A nanobody against a four helix bundle protein from Bacteroidota

Our starting design is a nanobody that sits against a mostly helical patch of its target, a four helix bundle protein from Bacteroidota, touching it with all three CDR loops and some framework. Every structure and binding effect we will discuss is computed, and none has been measured.

Here is the target: MKNQIINRTKVFALNCWKFCFKIPKSREYNAYVNQLIRSSSSVGANYRASQRAKSTADFINILKIVEEEIDESIYWLEIFEEILPEYKEEVEILKKEASELLAIMVSSINTTKRNQLKQKVK

And here is the starting design: EVQLVESGGGLVQPGGSLRLSCAASGFPLLFDNMHWVRQAPGKGLEWIGRIYSPTDIKYAPSLKSLVTISRDNSKNTLYLQMNSLRAEDTATYYCVREETIPSGSTEIHWGQGTTVTVSS

Structure prediction before any mutation:
């Protein structure tokens, strides 16, 4: 299961790269391309780092960074949807996967917080 | 795992029409060059066409008026519509994925093919 999410986040980054590869080269597009590649790659890199967290608090904090990178990736995809509407279907598929990954991060954080609270109550 | 599964082949009469499907799994097909290629019995491979983007579809000149390539991204499925079929269209039809990887090289993935026989 953890290895499945590691692979899934890597595939997400690669699909964002393939989308960016389709985009016409220009100064105004390149700035957004660079941002999407950075943020989408950071999702998987930070998720892998969370698997080596030193504490529960560290794990939660790293997953919050993953959430932020997913949300930023969605923002850049929304920009591309507006400026390159011919790629609307590509954007929709990437946004759907990003939203699913976000839900997994939120669920993982909430479950971890509940387990901490149960341990404190006894 | 990457899979390409063609379907919709069979026996059809001359002058008929047929739509072939290629169901893709393990990857979203819309990010890659997707090709249709056919091989008539005892003959070499013949490229039919490919789709790269909604505005970038190419066909073999000899087939341009007879075929249409389309896709349905919600089903992750590539289509080949063929019209005015003739005996020479008898072939095994393959869906082919051309993936560009970050190294700049390409990877080619073939489906198993679906056989079309045009006969009276």
């Amino acid at each position: 299961m953890k290895n499945q999410i590691i692979n899934r986040t890597k595939v997400f980054a690669l699909n964002c790269w393939k989308f960016c590869f389709k985009i016409p080269k220009s100064r105004e597009y390149n700035a957004y391309v660079n941002q999407l590649i950075r943020s989408s790659s950071s999702v998987g890199a930070n998720y892998r780092a969370s698997q080596r967290a030193k504490s529960t608090a560290d794990f939660i904090n790293i997953l919050k960074i993953v959430e932020e990178e997913i949300d930023e990736s969605i923002y850049w995809l929304e920009i591309f949807e507006e400026i390159l509407p011919e790629y609307k279907e590509e954007v929709e598929i990437l946004k759907k996967e990003a939203s699913e990954l976000l839900a997994i991060m939120v669920s993982s954080i909430n479950t971890t917080k509940r387990n901490q609270l149960k341990q404190k109550v006894k | 795992e990457v899979q390409l599964v063609e379907s919709g082949g069979g026996l059809v009469q001359p002058g008929g029409s047929l739509r072939l499907s290629c169901a893709a799994s393990g990857f979203p097909l819309l990010f890659d060059n997707m090709h249709w290629v056919r091989q008539a019995p005892g003959k070499g491979l013949e490229w039919i066409g490919r789709i790269y983007s909604p505005t970038d579809i190419k066909y073999a000149p000899s087939l341009k008026s007879l075929v249409t390539i389309s896709r349905d991204n919600s089903k992750n499925t590539l289509y080949l519509q063929m019209n005015s079929l003739r005996a020479e269209d008898t072939a095994t039809y393959y869906c082919v994925r051309e993936e560009t990887i970050p190294s700049g090289s390409t990877e080619i993935h073939w489906g198993q093919g679906t056989t079309v026989t045009v006969s009276s």

Numbering runs sequentially along each chain, with no antibody scheme applied. In CDR1, L30 rests on the target's E90 and I93, F31 lies among target residues N15, K18, F19, E90 and L94, and D32 forms a salt bridge with target K18. In CDR2, Y52 meets target K22. CDR3 pairs E99 with target K18 and sets T100 against target F21, while framework residues R71 and N73 reach the target's E90 and E89, respectively. Each new design is built on, and compared with, the best so far, which we call the working design. All mutations are in the binder.

1. We begin with F31V in CDR1 and P54D in CDR2, and predicted binding is weaker. F31 covers a broad patch that includes target F19 and L94, while P54 only grazes target E86 and E90. The variant cannot be placed reliably. Valine may fill too little space, or aspartate may be repelled by the glutamates, but we cannot separate the two.

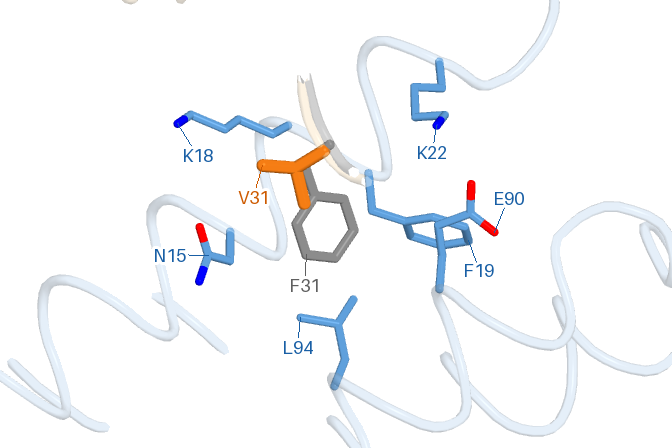
F31V laid onto the earlier pose near target K18, F19 and L94, with the old side chain gray, the new one orange and target residues blue. Dashes in these pictures mark polar contacts in a single prediction; only those that persist from model to model count as bonds in the text.

2. Y52F, in CDR2, is computed to be favorable. The ring keeps its packing and backbone hydrogen bond with target K22 and now also lies against target F21. Elsewhere, binder D32 gains a backbone hydrogen bond to that lysine, and binder R71 is no longer close to its like charge. Dropping the hydroxyl probably suits these nonpolar contacts. We carry Y52F forward.

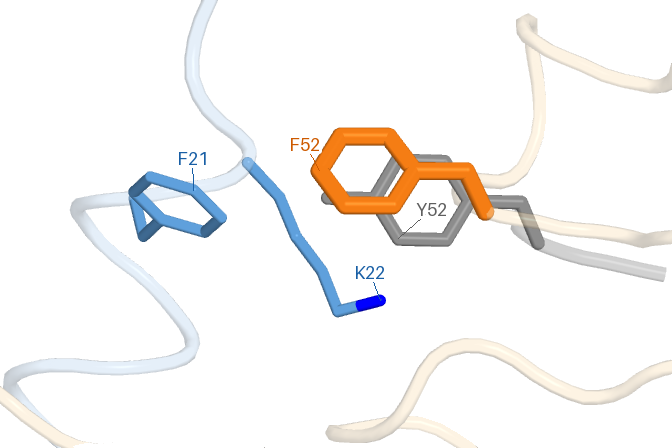
Y52F beside target F21 and K22.

3. At the same position, F52D comes out far behind in the prediction, with no dependable pose. An acid might look like a partner for target K22, but aspartate presumably cannot replace a ring that rests on both that lysine and target F21.

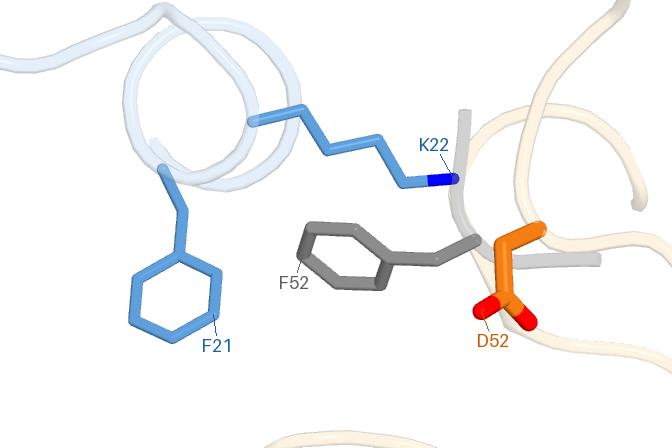
F52D with target F21 and K22.

4. Moving to CDR3, P102L is predicted to weaken binding greatly. Proline sits against target L14 and W17, whereas the leucine variant has no clear placement. Both side chains are nonpolar, so proline's compact shape or its restraint on the loop may be what matters.

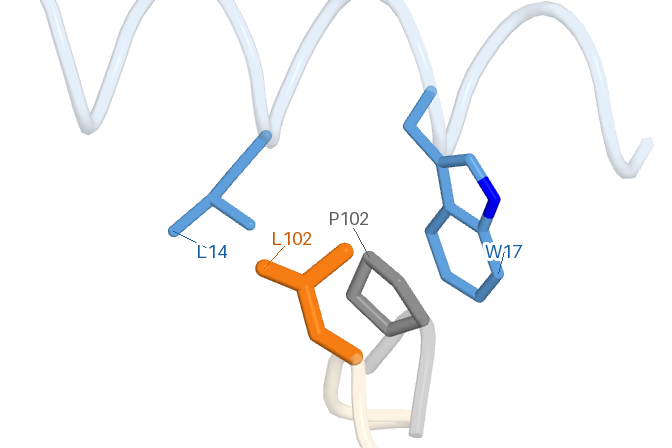
P102L near target L14 and W17.

5. With L30R in CDR1, predicted binding is much weaker. Leucine lies across target E89, E90 and I93, and where arginine would sit is uncertain. Despite the nearby acids, this spot seems to call for nonpolar contact with the isoleucine and the glutamates' carbon stems.

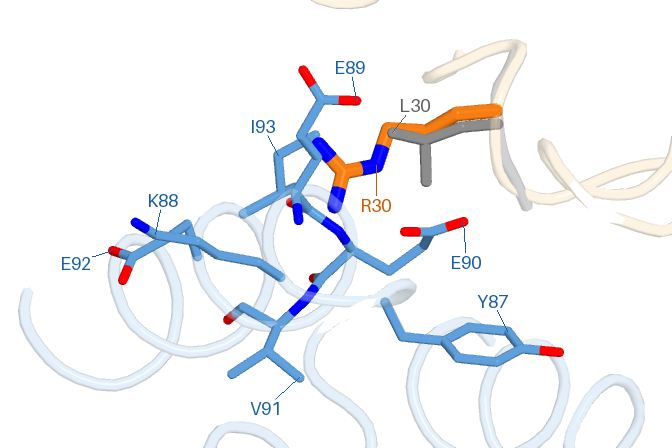
L30R laid onto the earlier pose near target E89, E90 and I93.

6. Together, F31W and F52I are computed to be strongly unfavorable, and no trustworthy pose emerges. Tryptophan may overfill the space F31 occupies by target F19, I93 and L94, and isoleucine may cover target F21 and K22 less well than a flat ring. Either or both could be responsible.

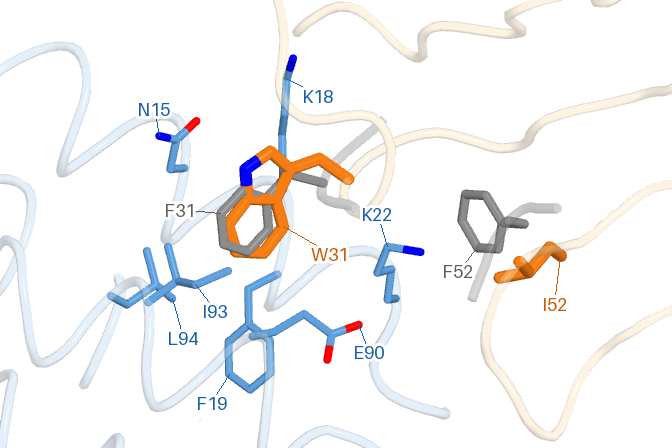
F31W and F52I with target residues including K18, F19, K22 and L94.

7. S53L, in CDR2, comes out far behind in the prediction. Serine tucks against Y87, in a loop of the target. The leucine variant cannot be positioned with confidence, but crowding is a plausible cause.

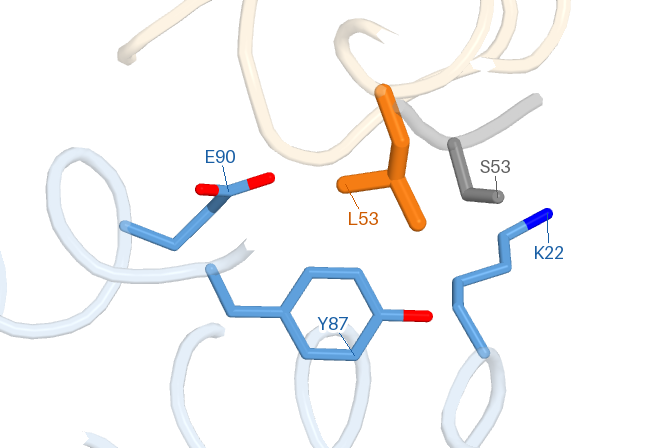
S53L near target K22, Y87 and E90.

8. S53T is also predicted to weaken binding sharply. Threonine keeps the hydroxyl and adds only a methyl group, yet the pose again becomes uncertain. Serine's place against target Y87 appears to leave little room.

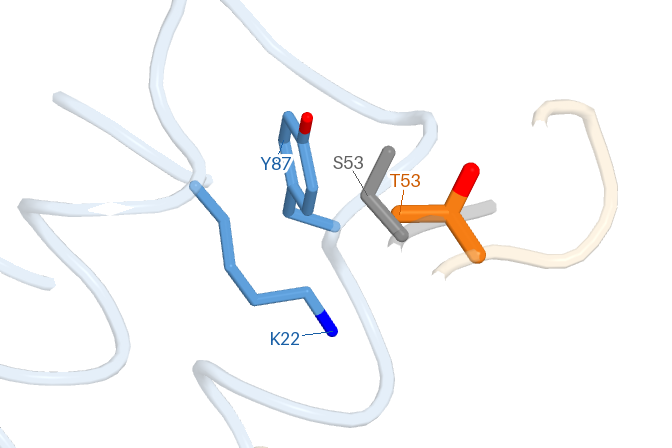
S53T beside target K22 and Y87.

9. Next we pair L30V with F52L, and predicted binding is weaker. Valine keeps target E90 and I93 and gains a backbone hydrogen bond to target K22, but no longer reaches target E89. Leucine holds target K22 and loses F21, which binder T100 now touches. Binder D32 loses its hydrogen bond to the lysine, and binder R71 is again near that like charge. Both smaller side chains cover less, though their separate costs are unknown.

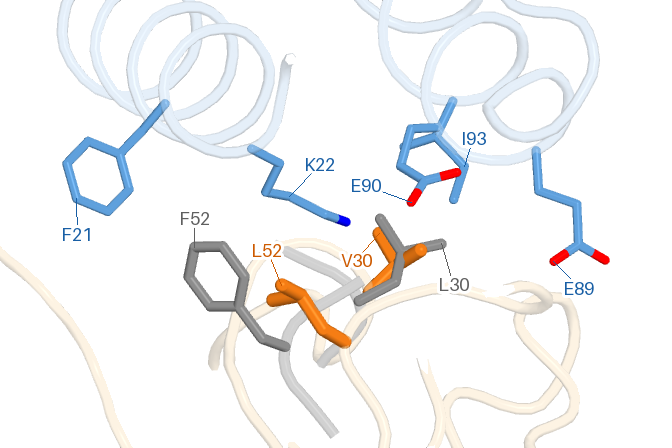
L30V and F52L with target F21, K22, E89, E90 and I93.

10. D32W, in CDR1, is computed to be highly unfavorable. Aspartate makes a salt bridge with target K18 and a backbone hydrogen bond with target K22. The variant has no settled pose, and the likely problems are lost charge and added bulk.

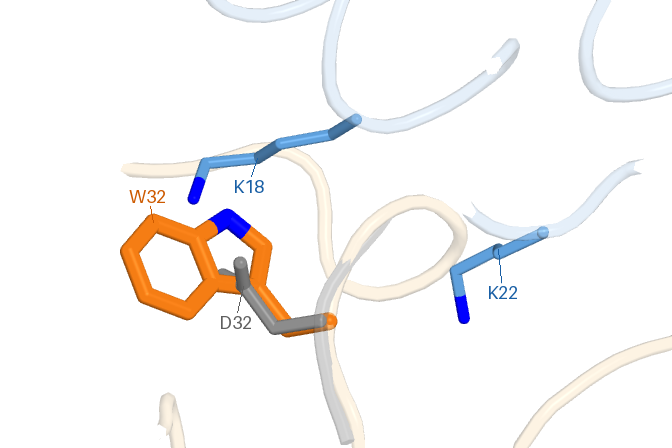
D32W near target K18 and K22.

11. For F52K, predicted binding is far weaker, and the new contacts cannot be read reliably. Lysine removes the ring from target F21 and would put a positive charge near target K22. Since either charge fares badly here, nonpolar packing is probably this position's job.

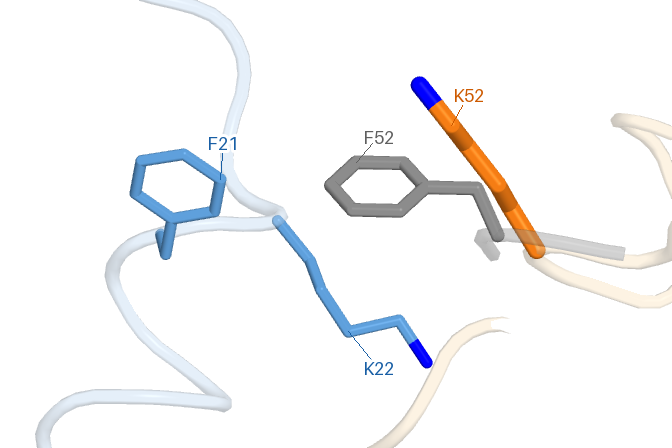
F52K alongside target F21 and K22.

12. I101F, in CDR3, comes out ahead in the prediction. Old and new side chains alike only brush target W17, so their own contacts do not explain the gain. The neighboring binder residue T100 picks up contact with target F21, suggesting a shift in how the loop sits. I101F joins Y52F in the working design.

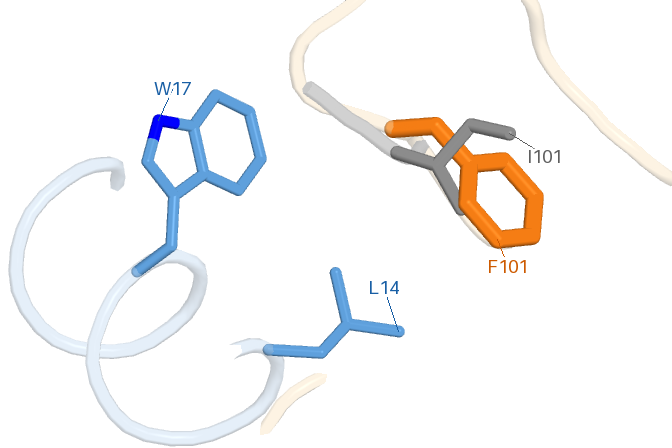
I101F near target L14 and W17.

13. The combination of F31Q and T100V is predicted to weaken binding. Glutamine makes a backbone hydrogen bond to target K22 but gives up all of phenylalanine's packing. Valine leaves target F21 and only skims target W17 and K18. Despite some new packing elsewhere, binder D32 and F52 lose their hydrogen bonds to target K22, and binder R71 loses its salt bridge with target E90. Neither mutation can be blamed alone.

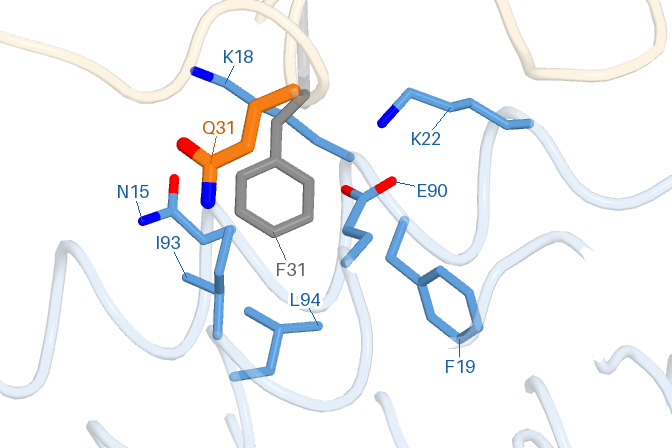
F31Q among target residues including K18, F19, K22 and E90.

14. P102W is computed to be very unfavorable. Tryptophan still touches target L14 and W17 and even reaches A13. However, binder E99 stops packing against target K18, binder T100 leaves target F21, and binder D32 loses its hydrogen bond to target K22. As with leucine, replacing proline with something larger may unsettle the loop.

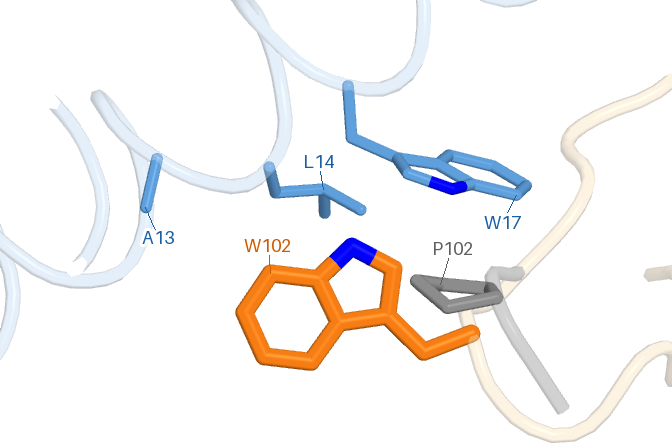
P102W with target A13, L14 and W17.

15. D32Q comes out far behind in the prediction and yields no reliable pose. Glutamine is polar and much smaller than tryptophan, but it too cannot form aspartate's salt bridge with target K18. That points to lost charge as the shared problem.

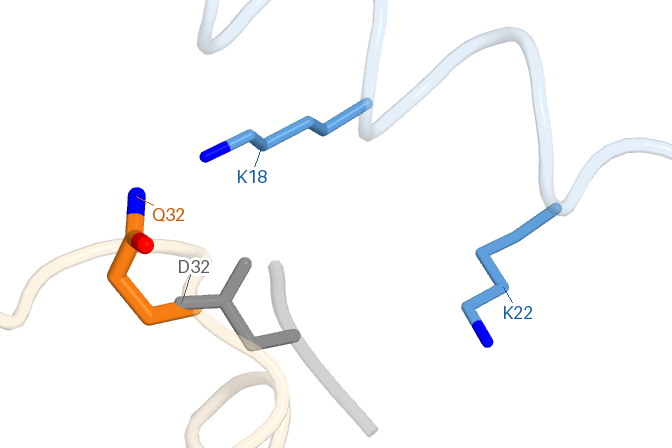
D32Q beside target K18 and K22.

16. With E99W in CDR3, predicted binding is weaker. Tryptophan spreads over target W17, K18 and F21, at the price of the salt bridge to that lysine. Other contacts shift both ways: binder F101 gains target W17, for instance, while binder P102 loses target L14. The added packing apparently does not repay the lost charge pair.

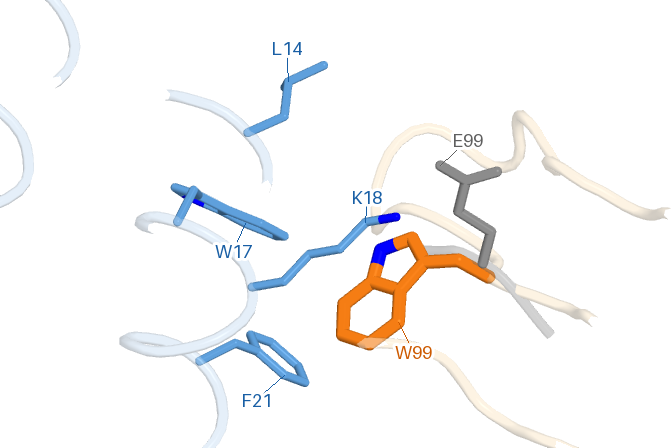
E99W with target L14, W17, K18 and F21.

17. S53E is predicted to weaken binding by a wide margin. Glutamate trades serine's packing against target Y87 for a hydrogen bond, and leans on target K22. Binder L30 gains a backbone hydrogen bond to that lysine, but binder D32 and F52 lose theirs. As with leucine and threonine, extra size seems to disturb the fit.

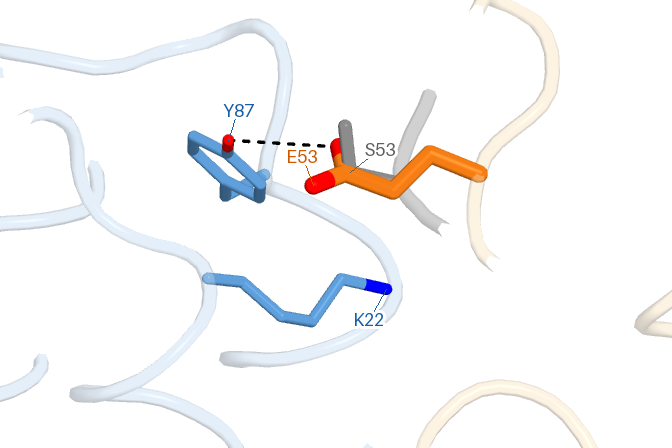
S53E near target K22 and Y87.

18. With F31L and T100P together, predicted binding is stronger. Leucine keeps target N15, K18 and E90, lets go of F19, I93 and L94, and adds a backbone hydrogen bond to target K22. Proline keeps target F21 and adds W17. Binder P28 now touches target I93, and binder L30 also gains a backbone hydrogen bond to target K22. CDR1 may settle better, or proline may brace CDR3, but neither mutation is tested alone. We keep both.

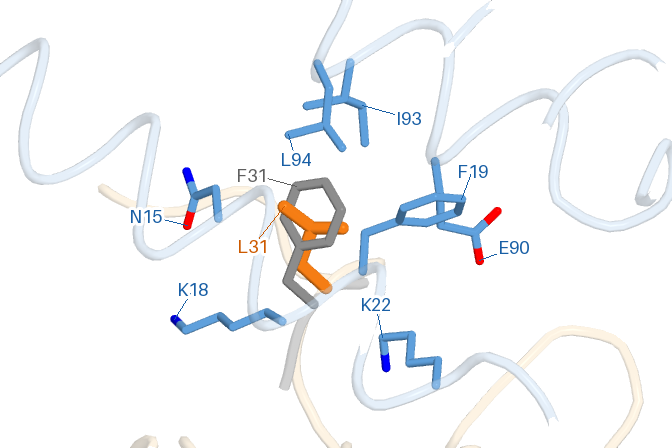
F31L among target residues including N15, K18, K22 and E90.

The best design overall carries F31L, Y52F, T100P and I101F. Its modelled interface is confident, and its predicted binding is far stronger than that of the start.

Here is its sequence: EVQLVESGGGLVQPGGSLRLSCAASGFPLLLDNMHWVRQAPGKGLEWIGRIFSPTDIKYAPSLKSLVTISRDNSKNTLYLQMNSLRAEDTATYYCVREEPFPSGSTEIHWGQGTTVTVSS

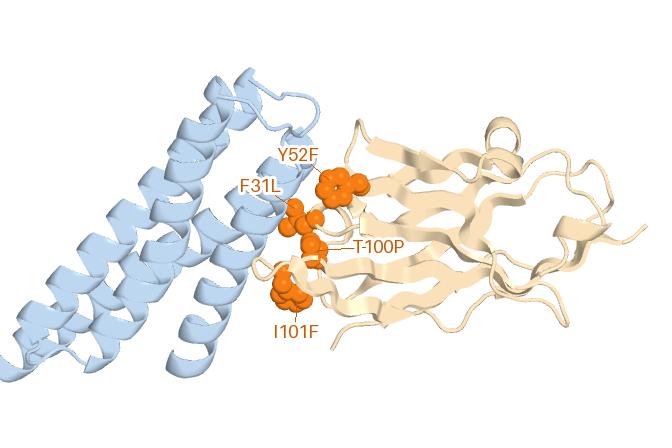
The whole final complex, with the target pale blue, the binder pale orange and side chains that differ from the start as orange spheres.

So what does this target want from a binder? At target K18, the predictions favor acidic partners at binder positions 32 and 99. At target K22 they favor backbone hydrogen bonds, along with a phenylalanine at binder position 52 that also covers target F21. In CDR1 they favor leucine at 30 and a nonpolar side chain at 31, where leucine does best when accompanied by proline at 100. Over target L14, W17 and F21, they favor the binder's nonpolar run of P100, F101 and P102, and beside target Y87, a small serine at binder position 53.

The predictions argue against removing either acid, putting a charge at 52 or arginine at 30, and enlarging 53 or 102. A bigger side chain can touch more of this target and still cost its neighbors their contacts, so judge each mutation across the whole interface.